# Point mutations in a nanobody against 1,4-dihydroxy-2-naphthoyl-CoA hydrolase

The target was 1,4-dihydroxy-2-naphthoyl-CoA hydrolase from Cyanophyceae.

Target sequence: MNTYNRRIYLSDTDAAGVVYFASLLSICHEAYETSLQAAAIDFKTLVSPGNLALPIVHAEIDFFRPLFCGDDIIIKLSCVELKDTEFIIIYQVSVSLSPEICVAKAQTKHVCINLNTRQRNPLSDSLVKWLCTIESSKEN

Starting nanobody, numbered sequentially along the chain: QVQLVESGGGLVQVGGSLRLSCVVSGSVPSTNIMGWYRQAPGKRREMVADIFQTGRAEYAGSVKGRFTISRDNAKKTSYLQMNNVKPEDTGVYYCRLNSRESYWGQGTQVTVSS

Co-folded model of the target and the binder:
């Protein structure tokens, strides 16, 4: 499954009670991390002893409607580009009460590198399986 | 446009062997998983085997030890060697290419007779 359910808390909002942009990016990253964990991919094991990193080299977010404290949101993940050493994740954010309406859209570009050489490293089989699994979770 | 064509299906006796082939043509995504799935009448499509570009394979429990999946990356082809077939192996076998999305073949019928 490539969906993440989350409540907006007061600490996620700015002085006007609207979700702050950096908070929503952080929540998208929670969704990404939760999806990895569900696929039995441990971020700490990647680094040590795996000696790999998955740095984000680009991030962007568009807001279409405000989100407020107390809103329940759904974040749907998909993979837009899957290459030998890199991938792009799209985050589509909606409110649970109106899941057909996209209220924000984010994306992050990830690259796989070897921590010793700092050179690009091919994605592992488990990462490729995960990325292909989030692609196949479209609803009919 | 990506196209998948299965071949090698047919009638096989219980305990026999059959080899399925799937050729992928078109603009194939560079990072992918090839696989074989099957569907018996009235049942949902189920995974049989997947194979990564590295050659590492994964199998459904019901076929482990009897079926072997392989791939030839240069020929854009996957193979499913079916040994010691059982009546429950009867169904339509579909080739799958999985990357950002799934591409499916039209299927090839495998019928296991006593």
């Amino acid at each position: 499954m490539n969906t993440y359910n989350r409540r907006i808390y007061l600490s996620d909002t700015d002085a006007a009670g609207v979700v702050y942009f950096a908070s929503l990016l952080s929540i998208c990253h929670e969704a990404y991390e939760t999806s990895l964990q569900a696929a039995a991919i441990d971020f700490k094991t990647l680094v040590s002893p795996g000696n790999l990193a998955l740095p984000i080299v680009h991030a962007e977010i568009d807001f279409f409607r405000p989100l407020f404290c107390g809103d329940d949101i759904i974040i749907k993940l998909s993979c837009v580009e899957l290459k030998d050493t890199e991938f792009i994740i799209i985050y589509q954010v909606s409110v649970s009460l109106s899941p057909e309406i996209c209220v924000a859209k984010a994306q992050t570009k990830h690259v796989c590198i070897n921590l010793n050489t700092r050179q690009r490293n091919p994605l592992s089989d488990s990462l490729v399986k995960w990325l292909c699994t989030i692609e196949s979770s479209k609803e009919n | 446009q990506v196209q998948l064509v299965e071949s090698g299906g047919g009638l096989v006796q219980v305990g026999g062997s059959l080899r399925l082939s799937c050729v992928v043509s078109g603009s194939v995504p560079s990072t992918n998983i090839m696989g074989w799935y099957r569907q018996a009448p009235g049942k949902r499509r189920e995974m049989v085997a997947d194979i990564f570009q590295t050659g590492r394979a994964e199998y459904a429990g019901s076929v482990k030890g009897r079926f072997t999946i392989s791939r030839d990356n240069a020929k854009k082809t996957s193979y499913l060697q079916m040994n010691n077939v059982k009546p429950e192996d009867t169904g339509v076998y579909y080739c799958r290419l999985n990357s950002r999305e799934s591409y499916w073949g039209q299927g090839t019928q495998v019928t296991v007779s006593s």

All structures and outcomes here were computed predictions, and none was measured in an assay.

1. Versus the starting sequence, the T31H mutant was predicted to bind worse. T31, in CDR1 of the nanobody, had rested against the target's L82 and V128 and made hydrogen bonds to the backbone of K83 and D84 and to the D84 side chain. With histidine there, the complex could not be placed reliably. The ring may have been too bulky for the space that threonine occupied.

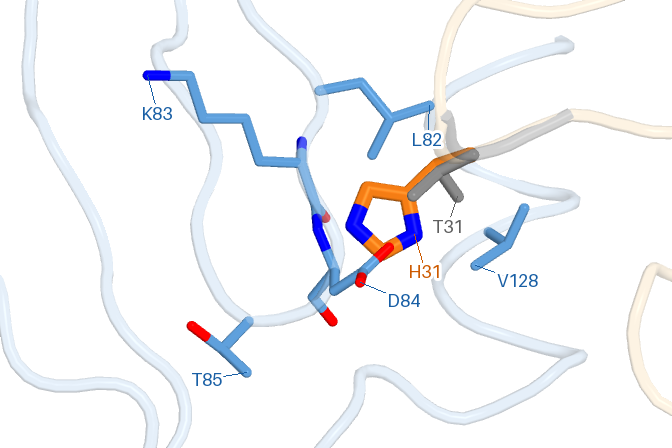
T31H laid onto the parent's pose near L82, K83, D84, T85 and V128, with the old side chain gray, the new one orange and target residues blue. Dashes in these pictures mark polar contacts in a single prediction; some don't hold up in repeat predictions, and the text doesn't count them.

2. With F52G in place, the nanobody appeared in the model to underperform the parent sequence. The F52 ring in CDR2 had lain against the target's D125 and K129, and the mutant had no dependable binding geometry. An aromatic face can cover the aliphatic parts of charged side chains, and glycine probably left that surface bare.

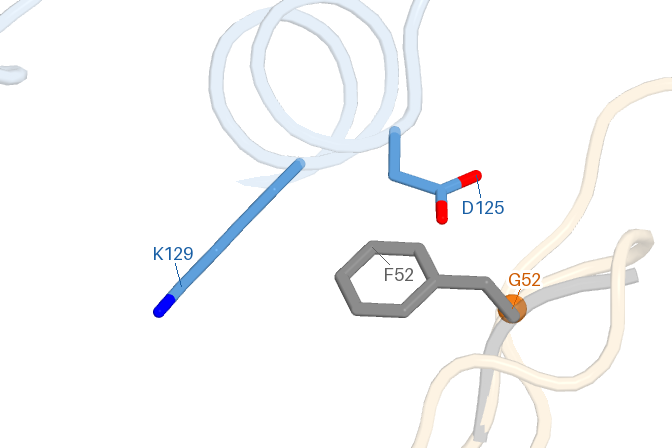
F52G superimposed on the parent's pose, with target residues D125 and K129.

3. For I33L, the model expected binding to fall. I33 in CDR1 had fitted against V128, K129 and C132 on a target helix, whereas the leucine mutant's position on the target was uncertain. The two side chains are isomers of similar hydrophobicity, so shape was the likely difference: isoleucine branches at the beta carbon, and leucine one carbon farther out.

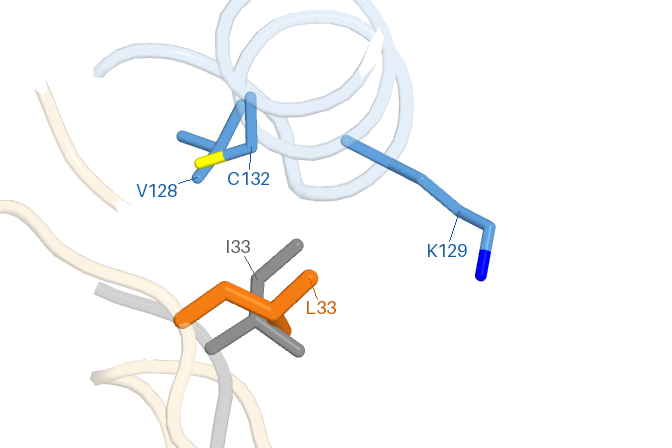
I33L beside target residues V128, K129 and C132.

4. The S99W mutation made the nanobody bind the target worse in the prediction. S99 in CDR3 had only grazed the target's L82, C132 and E135, and tryptophan gave no trustworthy complex. Sparse contact evidently need not mean spare room, and the indole may have crowded the interface or disturbed the loop.

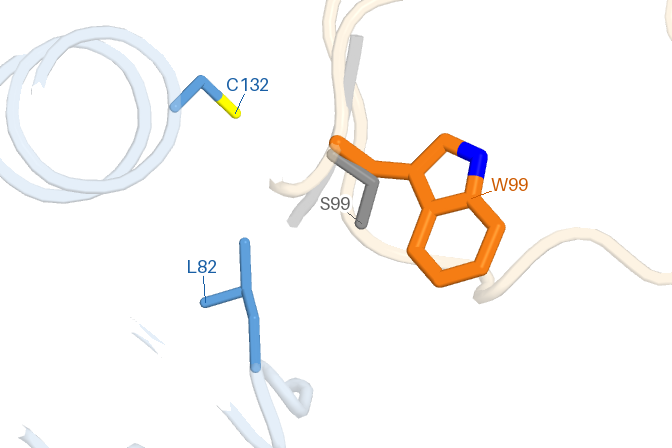
S99W near target residues L82 and C132.

5. T31V greatly reinforced the predicted interaction. Valine has nearly the shape of threonine, with a methyl in place of the hydroxyl. It gave up the hydrogen bonds to the target's K83 and D84 but packed against both residues, while staying on L82 and V128. The site seemed to value a close nonpolar fit above those bonds, perhaps because they had scarcely repaid the cost of taking a hydroxyl out of water. This mutant became the parent sequence.

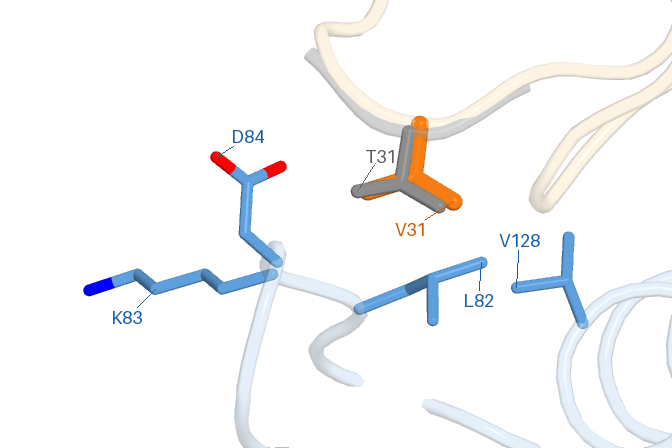
T31V among target residues L82, K83, D84 and V128.

6. Compared with the new parent sequence, N98L was predicted to bind better. In that parent, N98 in CDR3 had made only glancing contact with the target's C132 and S136. Leucine settled against C132, while the nanobody's I33 lost its packing on that residue. A cysteine side chain is fairly hydrophobic, so leucine was plausibly a better neighbour for it than an amide. N98L was carried forward with T31V.

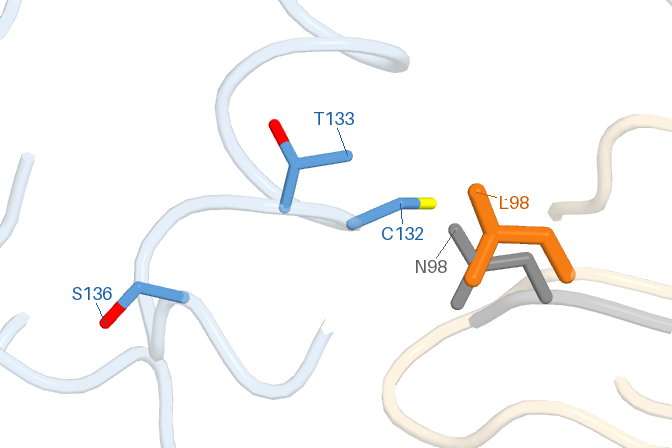
N98L alongside target residues C132, T133 and S136.

7. Carrying S99G, the nanobody was expected to fall short of the parent sequence. Serine had brushed the target's L82 and C132, but glycine retained only the light contact with C132, and V31 in CDR1 no longer packed against the target's D84. Since removing the side chain was unfavourable, as enlarging it had been, serine may have helped to set the conformation of CDR3.

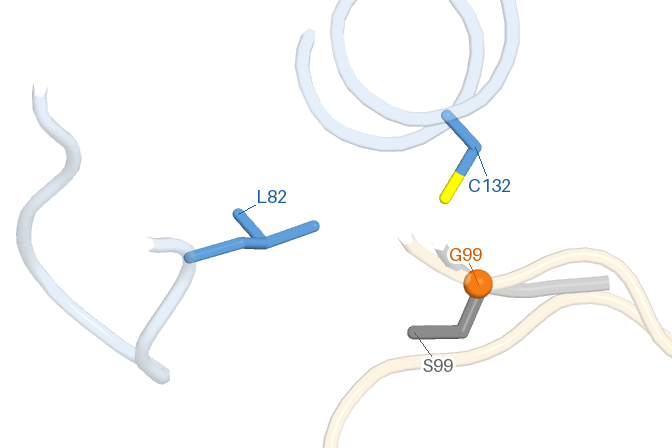
S99G with target residues L82 and C132.

8. For V31L, the model expected binding to drop sharply. Valine had nestled among the target's L82, K83, D84 and V128, and leucine left the complex without a reliable arrangement. Hydrophobicity alone was therefore not enough. As with histidine, the longer side chain probably overfilled a site suited to a short, beta-branched one.

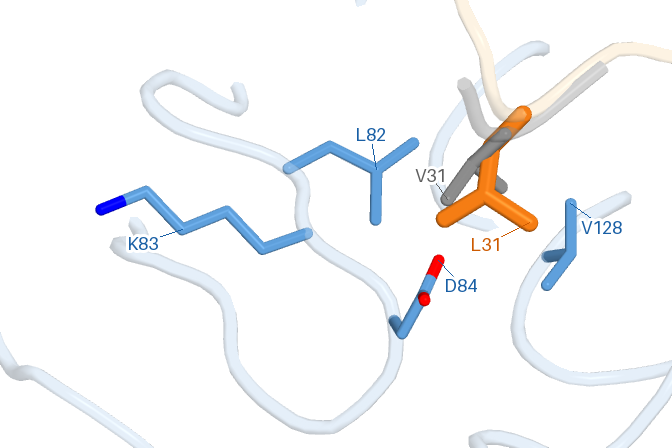
V31L among target residues L82, K83, D84 and V128.

9. The V31N mutation made the computed binding much worse. Asparagine might in principle have restored hydrogen bonds near the target's K83 and D84, but no convincing complex emerged to replace the one in which valine packed there. Its polar amide and lack of a beta branch probably matched neither the shape of the site nor the nonpolar L82 and V128.

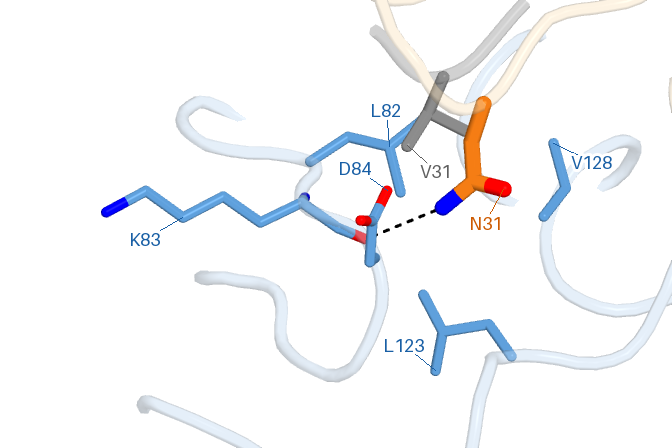
V31N with target residues L82, K83, D84, L123 and V128.

10. S99V severely undermined the predicted interaction. Serine's light contacts with the target's L82 and C132 gave way to a complex that could not be modelled with confidence. Although both neighbours were hydrophobic, even a modest nonpolar side chain was poorly tolerated. This again suggested that the local geometry of CDR3 depended on serine.

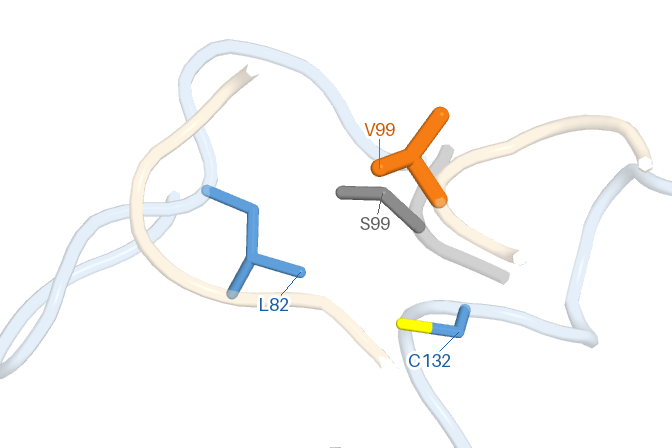
S99V next to target residues L82 and C132.

11. Against the parent sequence, R100L was predicted to bind far better. In that parent, R100 in CDR3 had hydrogen-bonded to the backbone of the target's C79 and lain along C79, V80 and L82. Leucine lost the hydrogen bond but packed along the strand from C79 through V80 and E81 to L82. Arginine had formed no salt bridge here, so leucine probably covered this largely nonpolar stretch without the cost of confining a long, charged side chain. R100L joined T31V and N98L in the parent sequence.

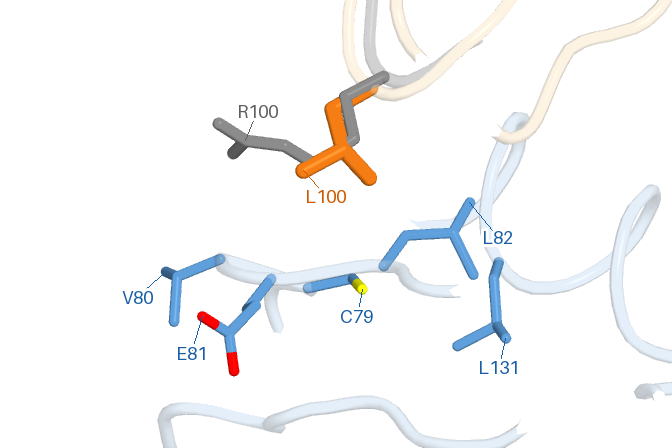
R100L beside target residues C79, V80, E81, L82 and L131.

12. With S99T in place, the nanobody was predicted to trail the updated parent sequence. Threonine kept a faint contact with the target's C132 but lost the one serine had made with L82. Preserving the hydroxyl was not sufficient, and the added methyl may have altered the loop. Such marginal contacts did not really explain why serine outranked every replacement tried.

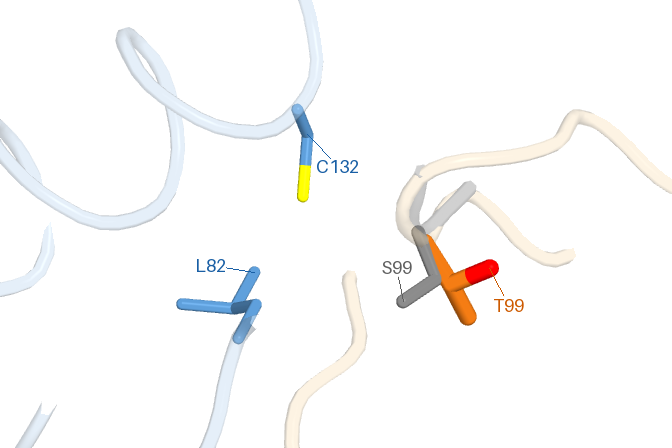
S99T near target residues L82 and C132.

13. For T54D, the model expected a steep fall in binding. T54 in CDR2 had both hydrogen-bonded to the target's D125 and packed against it. Aspartate replaced those contacts with a negative charge close to the D125 carboxylate, and the nanobody's V31 also lost its packing on the target's D84. Repulsion, together with the loss of a hydrogen-bond donor, was the likely cause.

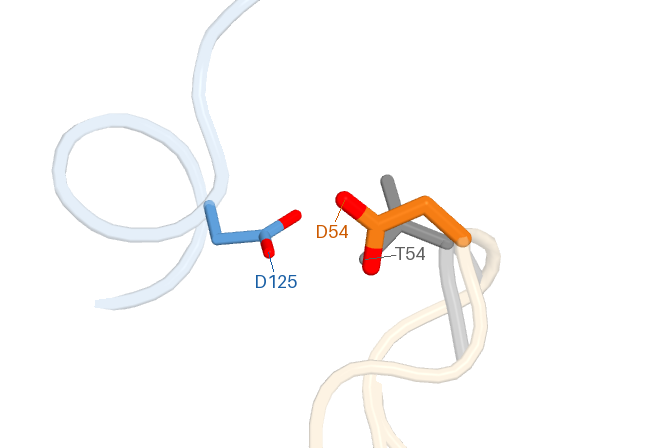
T54D and target residue D125.

14. The T54N mutation weakened the predicted binding. Asparagine preserved the hydrogen bond to the target's D125 but not threonine's packing against it. The penalty was smaller than for the similarly shaped aspartate, consistent with a need for a neutral donor. Threonine's remaining advantage probably came from offering that donor on a compact side chain that also fitted closely.

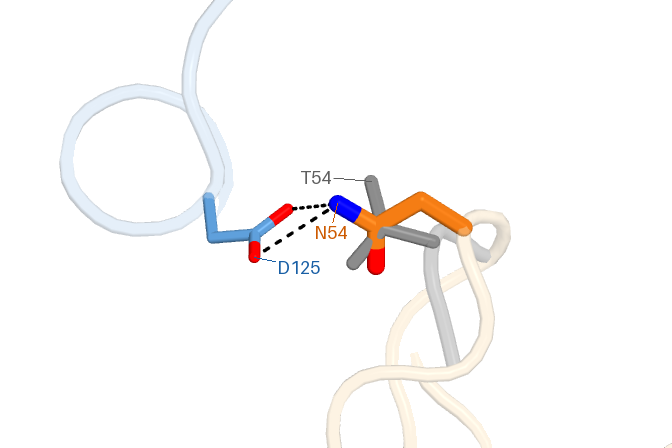
T54N and target residue D125.

15. Due to F52R, the modelled interaction was greatly weakened. Arginine still lay against the target's D125 and K129, as phenylalanine had, but brought a positive charge close to K129. Elsewhere, the nanobody's I33 regained its packing on the target's C132, and its D50 formed a salt bridge with K129, yet these did not compensate. Taken with the glycine mutant, this suggested that position 52 needed a broad side chain without a positive charge.

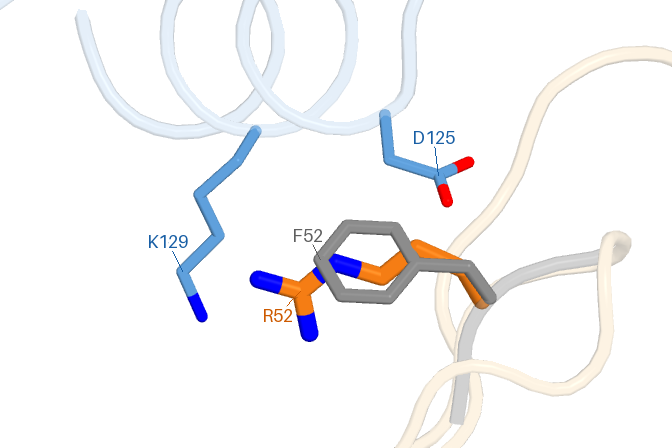
F52R with target residues D125 and K129.

The best design carried T31V, N98L and R100L. It was predicted to bind far better than the starting nanobody, and its interface was modelled with confidence.

Final sequence: QVQLVESGGGLVQVGGSLRLSCVVSGSVPSVNIMGWYRQAPGKRREMVADIFQTGRAEYAGSVKGRFTISRDNAKKTSYLQMNNVKPEDTGVYYCRLLSLESYWGQGTQVTVSS

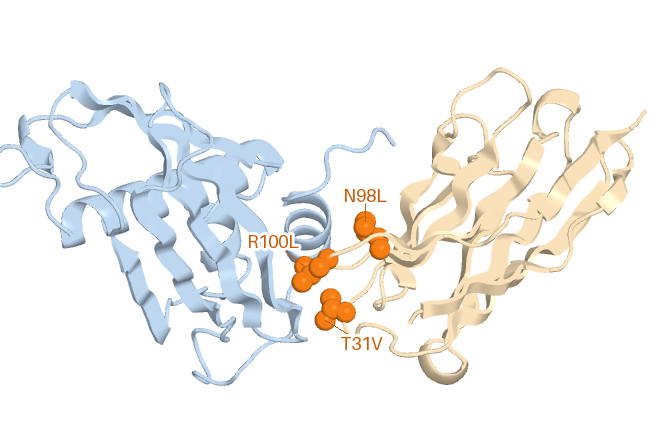
The whole final complex, with the target pale blue, the nanobody pale orange and the side chains that differ from the start shown as orange spheres.

The predictions favored well-fitted nonpolar side chains facing the target's C79 to D84 segment and the V128 and C132 side of its helix. On the nanobody, this meant a short, beta-branched valine at 31 against L82, K83, D84 and V128, isoleucine at 33 against V128 and K129, leucine at 98 on C132, and leucine at 100 along C79 to L82. Both of the largest predicted gains traded hydrogen bonds for such packing.

Around the target's D125 and K129, the predictions favored an aromatic ring at nanobody position 52 and a compact, neutral hydrogen-bond donor, threonine, at 54. In the final model, the nanobody's R56 also formed a salt bridge with D125 and its E58 with K129, although neither was tested by mutation. The changes to avoid, by these predictions, were longer or polar side chains at 31, leucine at 33, loss of the ring at 52, and like charges beside D125 or K129. Position 99 was best left as serine, however little of the target it touched.